A tyrosine on a helix near the C-terminus was the most distinctive residue of this site, a large aromatic ring among mostly smaller, nonpolar side chains. It belonged to a bacterial transcriptional regulator of the ArsR family, and the binder was an antibody Fv with a heavy chain (HC) and a light chain (LC). Nothing was measured: every structure was predicted, and every effect on binding was judged from the computed complexes.

Target sequence: MDAAEAIAEKADIAADFMSGLANVHRLRILCELAQGERSVTAIIEATGIAQTSVSQHLAKLKKEGIVDFRREHRTLHYFIADPAVVDIMAILYTKFCKA

Starting Fv: VH: DVQLQESGPSLVKPSQTLSLTCSVTGDVSKVVPLSWIRKFPGNRLEYMGFVLLMGQKYYNPSLKSRISITRDTSKNQYYLDLNSVTTEDTATYYCANLLYGYWGQGTLVTVSA VL: DIVLTQSPATLSVTPGNSVSLSCRASQSVDSALHWYQQKSHESPRLLIKYASILQSGIPSRFSGSGSGTDFTLSINSVETEDFGMYFCQQSKTYPLTFGGGTKLEIK

Here is the predicted structure of the unmutated complex.
Amino acid sequence: MDAAEAIAEKADIAADFMSGLANVHRLRILCELAQGERSVTAIIEATGIAQTSVSQHLAKLKKEGIVDFRREHRTLHYFIADPAVVDIMAILYTKFCKA
Amino acid sequence: DVQLQESGPSLVKPSQTLSLTCSVTGDVSKVVPLSWIRKFPGNRLEYMGFVLLMGQKYYNPSLKSRISITRDTSKNQYYLDLNSVTTEDTATYYCANLLYGYWGQGTLVTVSA
Amino acid sequence: DIVLTQSPATLSVTPGNSVSLSCRASQSVDSALHWYQQKSHESPRLLIKYASILQSGIPSRFSGSGSGTDFTLSINSVETEDFGMYFCQQSKTYPLTFGGGTKLEIK
């Protein structure tokens, strides 16, 4: 079974996964995390997205297994935890950001 | 297509730093994430870590305080440094992109007094 | 770490016969399980991604199946060029891990 046939058979699952990524704010958060681990404060400062919105997006991404955090004292450092998402971010960078 | 090639010393003494270079030619957009993998005698493979063009790095916790993966995008080169090596670090080292399945030919590094 | 256990360690087969190689994960990896072939003095060659997706340029006699914890690589009508090592690899979680390998050799 090639890749196109596999995705067609699982289209509803794939669409749900893609909808988790298909948000401008979540993609900007993931772009920050693709540069290294970040605290919530660092994400807010880099993106300019309101704190409550960043927190809600991070919670959604964590629930879906896309990001996780490690605790250092009282600070949570988020990172991209899903290897498939690491690959997707590399493709998106190559396609849209590398001139 | 992409070509990956590892280079560096084939013999390193215990306690020294093992330093390898991965040189990339061809379609350089298809090498990231750039990973390092090693194969021990006896055919056991160990994933060491990756680096992205944007800068994110991952290091296997089994190696975390000893490993550094870096890059020079102007030279299309990626680097592996492994500190404080022992004979247990003797292995064939590969650089690879696992998304597309591109691997270098591998380089055997022997750690011996 | 997710441990991948491959069996058998060695599989002897007469060319023309079919074989199945097993990979069992210590916890579910969903379908994020991939198969490589490595012949002597060569680098690994990606055969199958995501349990069952045959890669471009790989002969159709190779196929993969399974999900969760139990995975199978099947080779129908083994040819002499198929002898070598076969590894499974999971990409569900970091660190990525490999199985111990199955050596496919001529009987």

Residues are numbered sequentially along each chain, not by an antibody scheme. At the start, HC F50, HC L52 and LC Y94 lay against target V86, while LC Y94 and LC L96 met target P83. HC L53 and HC M54 reached target Y93, HC Q56 formed a backbone hydrogen bond with target A34, and HC L99 rested on target D87 and I91. Each design was built on the best one so far, called the baseline, and compared with it.

The short version for HC S29R with LC Y94M: far worse predicted binding. HC S29 had touched target T94, and LC Y94 had covered target P83 and V86. With a long cation replacing the serine and a flexible chain replacing the ring, the Fv could not be placed reliably, so neither edit could be singled out. The starting Fv remained the baseline.

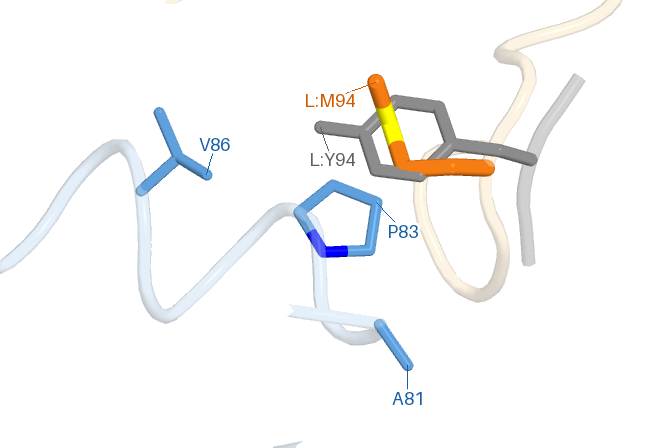
LC Y94M near target A81, P83 and V86, with the old side chain in gray, the new one in orange and the target's residues in blue. The close-ups each come from a single predicted structure, whose polar contacts are dashed; only those that persist from model to model count as bonds in the text.

Against the target, HC L52M with LC L96W made for a much worse predicted binder. The leucines had contacted target V86 and P83, respectively. Both replacements kept the nonpolar character but changed the shape, and tryptophan added considerable bulk. Crowding was one possibility, though the modelled complex was too uncertain to show it.

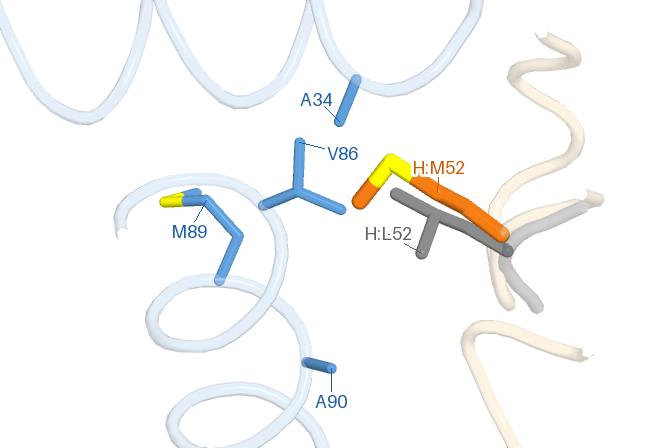
HC L52M near target A34, V86, M89 and A90.

HC L99R raised a flag for a possible large loss of predicted affinity. This CDR-H3 leucine had leaned on target D87 and I91. Arginine might in principle pair with the aspartate, but no dependable binding arrangement emerged. Because the edit came alone, it showed that a nearby opposite charge was not enough to make arginine suitable here.

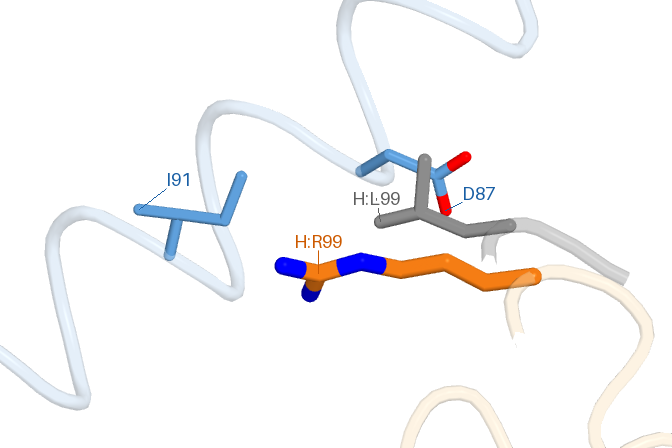
HC L99R beside target D87 and I91.

In short, HC P33L with HC L53I was predicted to bind better. HC P33 had only grazed target V86, D87 and A90, whereas the longer leucine settled against V86. HC I53 kept the contact with target Y93 but gave up target K98. Nearby, HC V32 gained target A90 and Y93, and HC S29 gained a backbone hydrogen bond to target T94, while LC I53 lost target A3 and A6. CDR-H1 seemed to sit more closely on the helix, and both edits entered the baseline.

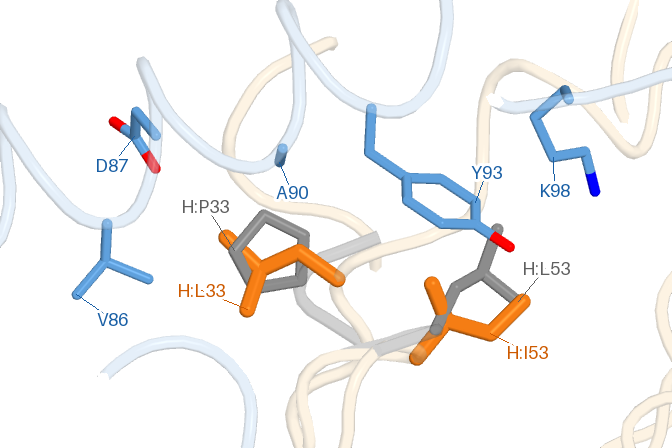
HC P33L and HC L53I with target V86, D87, A90, Y93 and K98.

HC L33K with HC L52V made for a far weaker binder in the prediction. The lysine kept the contact with target V86 and added a salt bridge to target D87. The shorter valine, however, only brushed target A34 and V86, where leucine had fitted snugly. HC V32 also lost target Y93, and the hydrogen bond to target T94 disappeared. The salt bridge and new contacts from HC M54 and HC Q56 apparently could not compensate, and the pair was dropped.

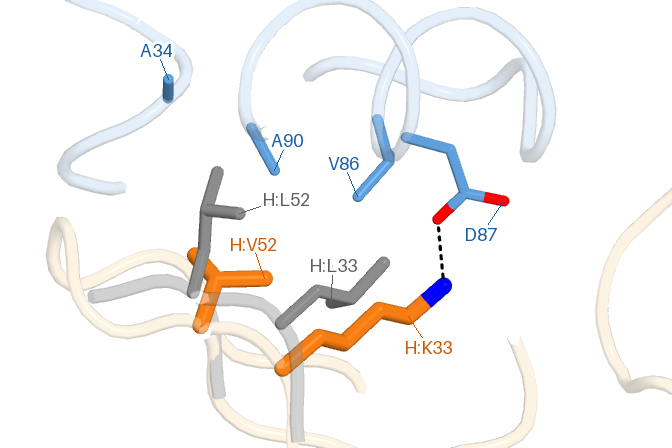
HC L33K and HC L52V with target A34, V86, D87 and A90.

The flag on HC L52R with HC L99F was a possible steep fall in computed affinity. One edit put a charge where leucine had met nonpolar target A34 and V86, and the other put a rigid ring where leucine had met target D87 and I91. Burying a charge is usually costly, but without a trustworthy complex the cause stayed open.

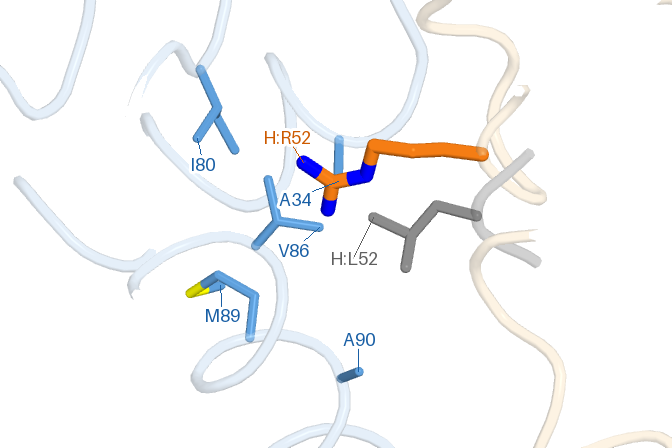
HC L52R near target A34, I80, V86, M89 and A90.

For HC Q56M, the short version was better predicted binding. Glutamine had touched target A34 and hydrogen-bonded to the backbone of target I80. Methionine gave up that bond, kept the backbone-to-backbone bond with A34, and lay against A34, I80 and V86. Covering these nonpolar side chains was probably worth more than the polar contact. The edit was carried into the baseline.

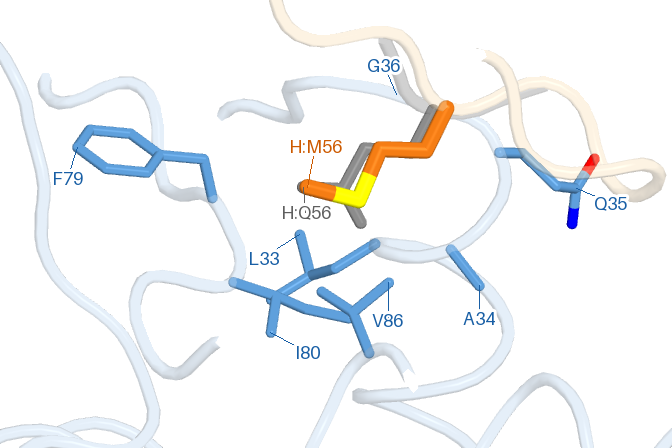
HC Q56M among target residues including A34, Q35, I80 and V86.

Against this target, HC F50G with LC S91G gave a worse predicted binder. Removing the HC F50 ring ended its contact with target V86, while LC position 91 stayed at the fringe of target P83. The HC S29 hydrogen bond to target T94 was also lost. Two glycines may have left empty space or loosened the loops, and neither was kept.

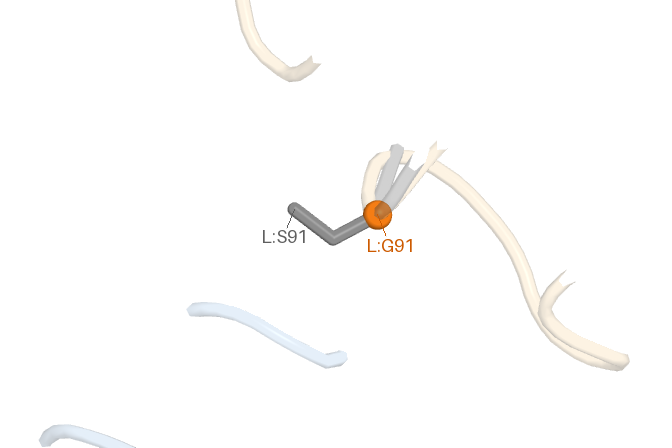
LC S91G, with no target residue close enough to be drawn.

HC F50S with HC G55D was flagged for a possible loss of modelled affinity. Serine, like glycine, made no lasting contact where phenylalanine had reached target V86. The aspartate merely skimmed target A34 and Q35, as HC G55 had, so it added a charge with no evident partner. The baseline stood.

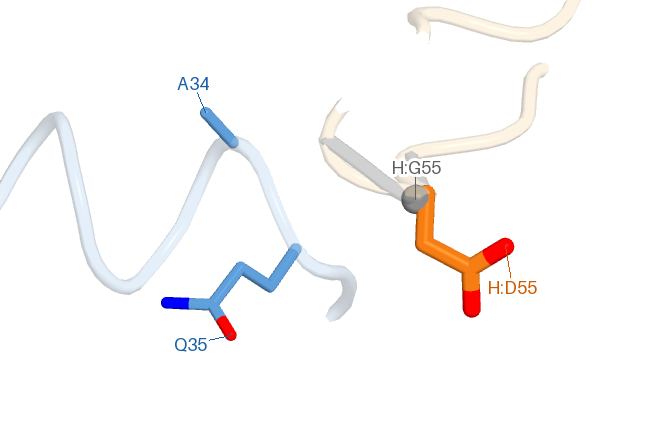
HC G55D beside target A34 and Q35.

The summary for HC V32L with HC L99K was no real change in expected binding. HC L32 held target A90 but lost Y93, and HC K99 only grazed target I91, with no salt bridge to D87. Several other contacts went, but HC L52 gained target V86 and LC Y94 gained target A81, perhaps balancing the losses. Position 99 could therefore carry a positive charge in this setting. With no advantage, the pair was left out.

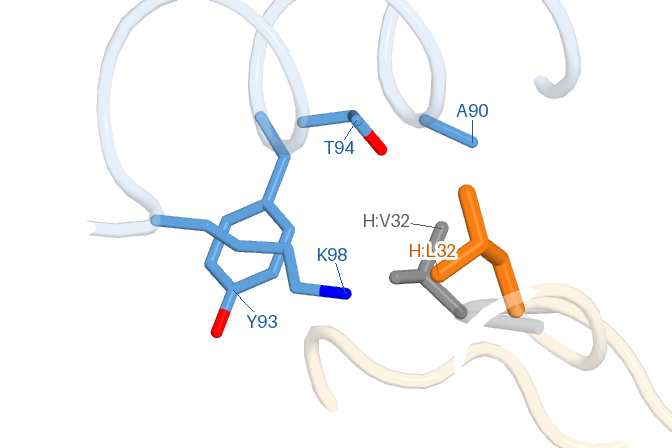
HC V32L near target A90, Y93, T94 and K98.

HC I53A with LC S91E left the binder about unchanged in the prediction. Even alanine still reached target Y93, suggesting that HC position 53 needed little bulk. The glutamate made fuller contact with target P83 but brought its negative charge close to target D87, effects that may have cancelled. HC S29 lost target K98, and the baseline stayed as it was.

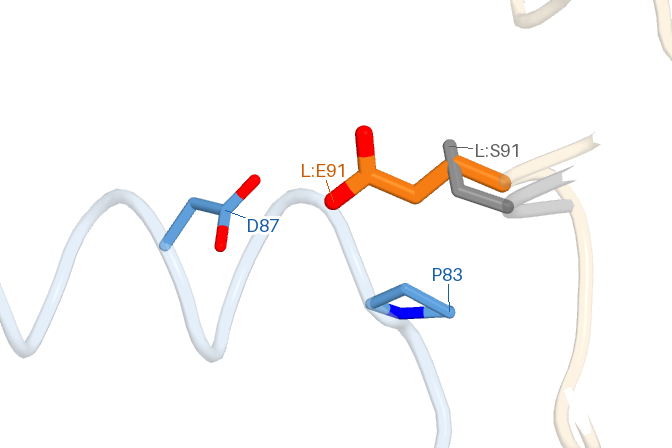
LC S91E beside target P83 and D87.

A possible large loss of predicted affinity was the flag on HC L99Q with LC Y94V. The edits replaced the leucine at target D87 and I91 with a polar amide, and shrank the ring over target P83 and V86 to a short branch. No credible complex resulted. Both designs that had replaced LC Y94 had now fared badly, although each included another edit.

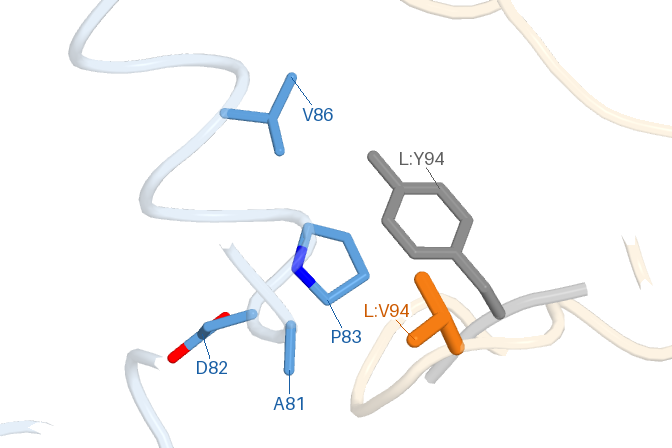
LC Y94V near target A81, D82, P83 and V86.

The short version for HC F50L was that predicted binding stayed about the same. Leucine had no consistent contact with target V86, and the hydrogen bond to target T94 was lost as well. Direct contact from the ring thus seemed dispensable. Nonpolar bulk here may instead have supported neighbouring binder residues, which would also fit the poorer designs with glycine and serine. The baseline kept phenylalanine.

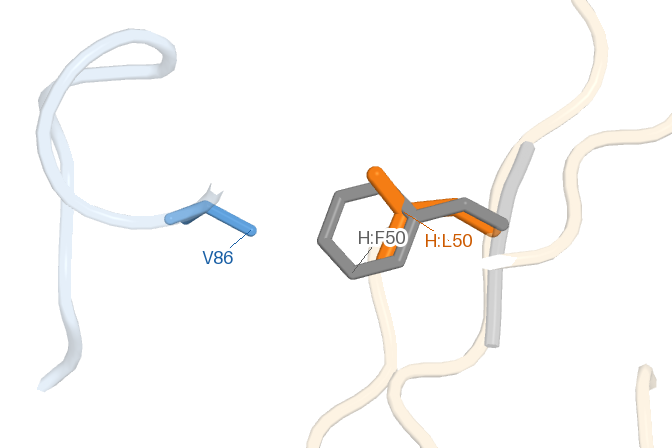
HC F50L beside target V86.

HC L52V with HC M54R made for a much poorer modelled binder. Valine lost the leucine's contacts with target A34 and A90 and hardly reached V86. Arginine kept target Y93 but lost the methionine's contacts with target A34 and M89. Both edits uncovered the same nonpolar patch between two helices, a plausible reason for the drop.

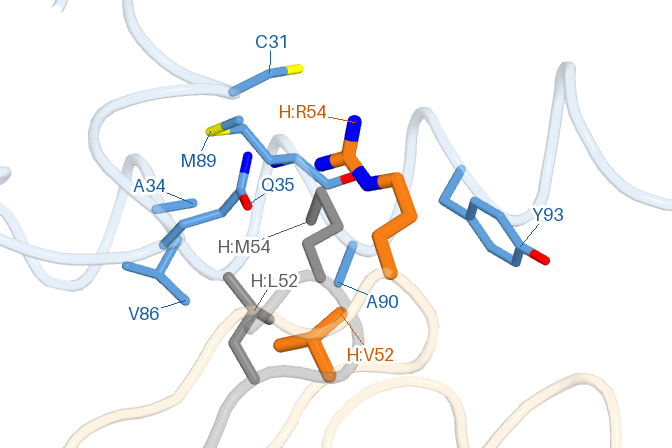
HC M54R and HC L52V with target residues including A34, V86, M89, A90 and Y93.

The flag on HC L52F with LC Y50N was a possible gain in computed affinity. Phenylalanine kept target A34 and A90 and extended to M89 and Y93, spanning that patch. HC M54 traded target M89 for C31 and Q35, and the hydrogen bond to target T94 went. LC position 50 merely lost a faint contact with target D87. The contacts pointed to the new ring, but the edits were not tested apart, and both joined the baseline.

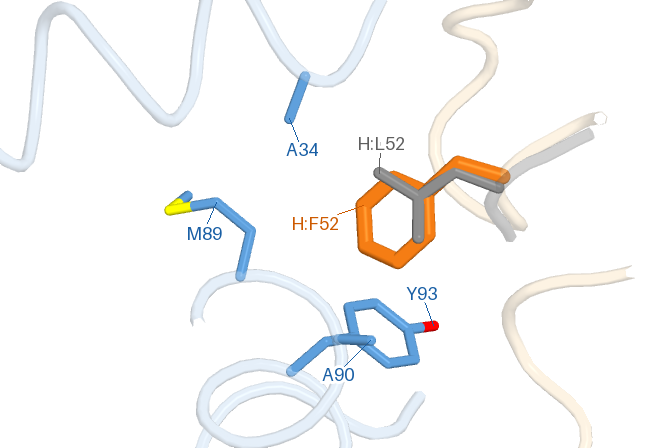
HC L52F with target A34, M89, A90 and Y93.

Put briefly, HC F52V with LC K92V was expected to bind far worse. Valine gave up the ring's broad coverage and only brushed target A34 and V86, while HC L33 lost target A90 and HC M54 lost target C31. LC K92 had been marginal, near target D82 and P83. The hydrogen bond to target T94 returned without rescuing the design. Valine at HC position 52 had accompanied a large drop every time, suggesting that it was too short.

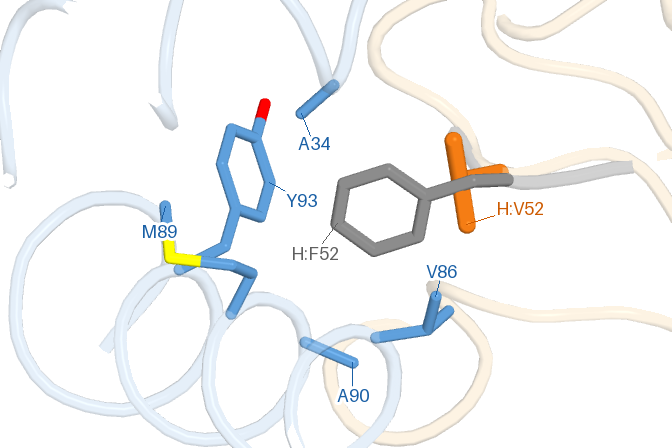
HC F52V with target A34, V86, M89, A90 and Y93.

Against the target, HC F50S with HC G55R produced a far worse predicted binder. Serine again lost target V86, and arginine stayed peripheral to target A34 and Q35. HC L33 also lost target A90, and HC F52 lost target Y93, so the edits may have disturbed the loops that presented these side chains. Neither was retained.

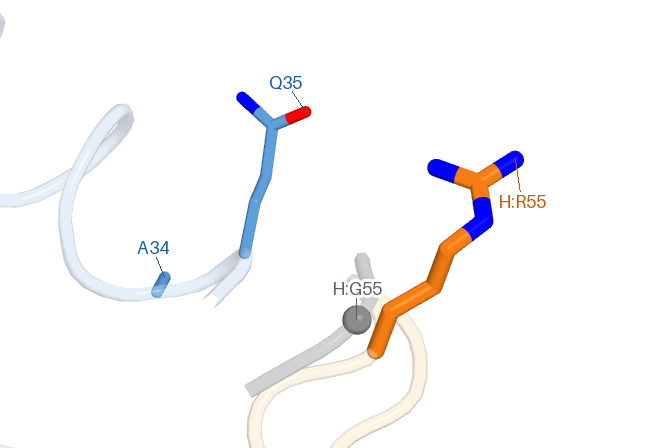
HC G55R beside target A34 and Q35.

HC Y100F with LC Y94D drew a flag for a possible large loss of modelled affinity. HC position 100 lost only a slight contact with target I91. The aspartate, short and charged, just skirted target A81 and P83 where tyrosine had covered P83 and V86, and HC F52 lost target Y93. The missing LC ring seemed the likelier cause, and the baseline was unchanged.

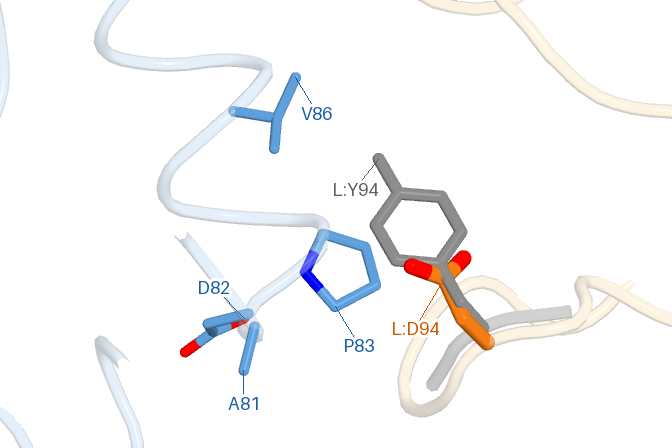
LC Y94D near target A81, D82, P83 and V86.

The best design overall carried HC P33L, HC L52F, HC L53I, HC Q56M and LC Y50N. It was predicted to bind far better than the starting Fv, with a confidently modelled interface.

Final Fv: VH: DVQLQESGPSLVKPSQTLSLTCSVTGDVSKVVLLSWIRKFPGNRLEYMGFVFIMGMKYYNPSLKSRISITRDTSKNQYYLDLNSVTTEDTATYYCANLLYGYWGQGTLVTVSA VL: DIVLTQSPATLSVTPGNSVSLSCRASQSVDSALHWYQQKSHESPRLLIKNASILQSGIPSRFSGSGSGTDFTLSINSVETEDFGMYFCQQSKTYPLTFGGGTKLEIK

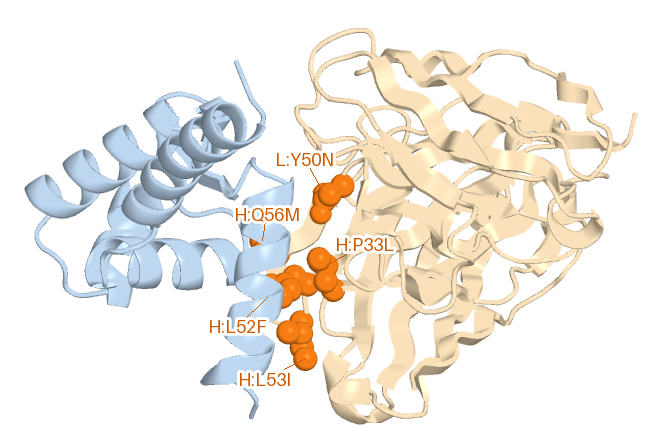
The final complex, with the target in pale blue, the binder in pale orange and the side chains that differ from the start as orange spheres.

For this target, the predictions favored broad nonpolar coverage, mostly from CDR-H2. They favored an aromatic ring at HC 52 across target A34, M89, A90 and Y93, with methionine at HC 54 beside target C31, A34, Q35 and Y93. Methionine at HC 56, reaching target I80 and V86 while keeping its backbone bond to A34, was the only gain traced to a single edit. HC V32 and HC L33 covered target V86, A90 and Y93, HC L99 met target D87 and I91, and LC Y94 and LC L96 lay over target P83. HC 50 appeared to need a sizeable nonpolar side chain, whereas HC 53 tolerated a small one.

The predictions disfavored arginine at HC 99 and, on the evidence of paired edits, valine at HC 52, very small residues at HC 50, charges at HC 54 or 55, and removal of the LC Y94 ring. No design that introduced a charged side chain was predicted to improve on its baseline, even when a salt bridge to target D87 formed.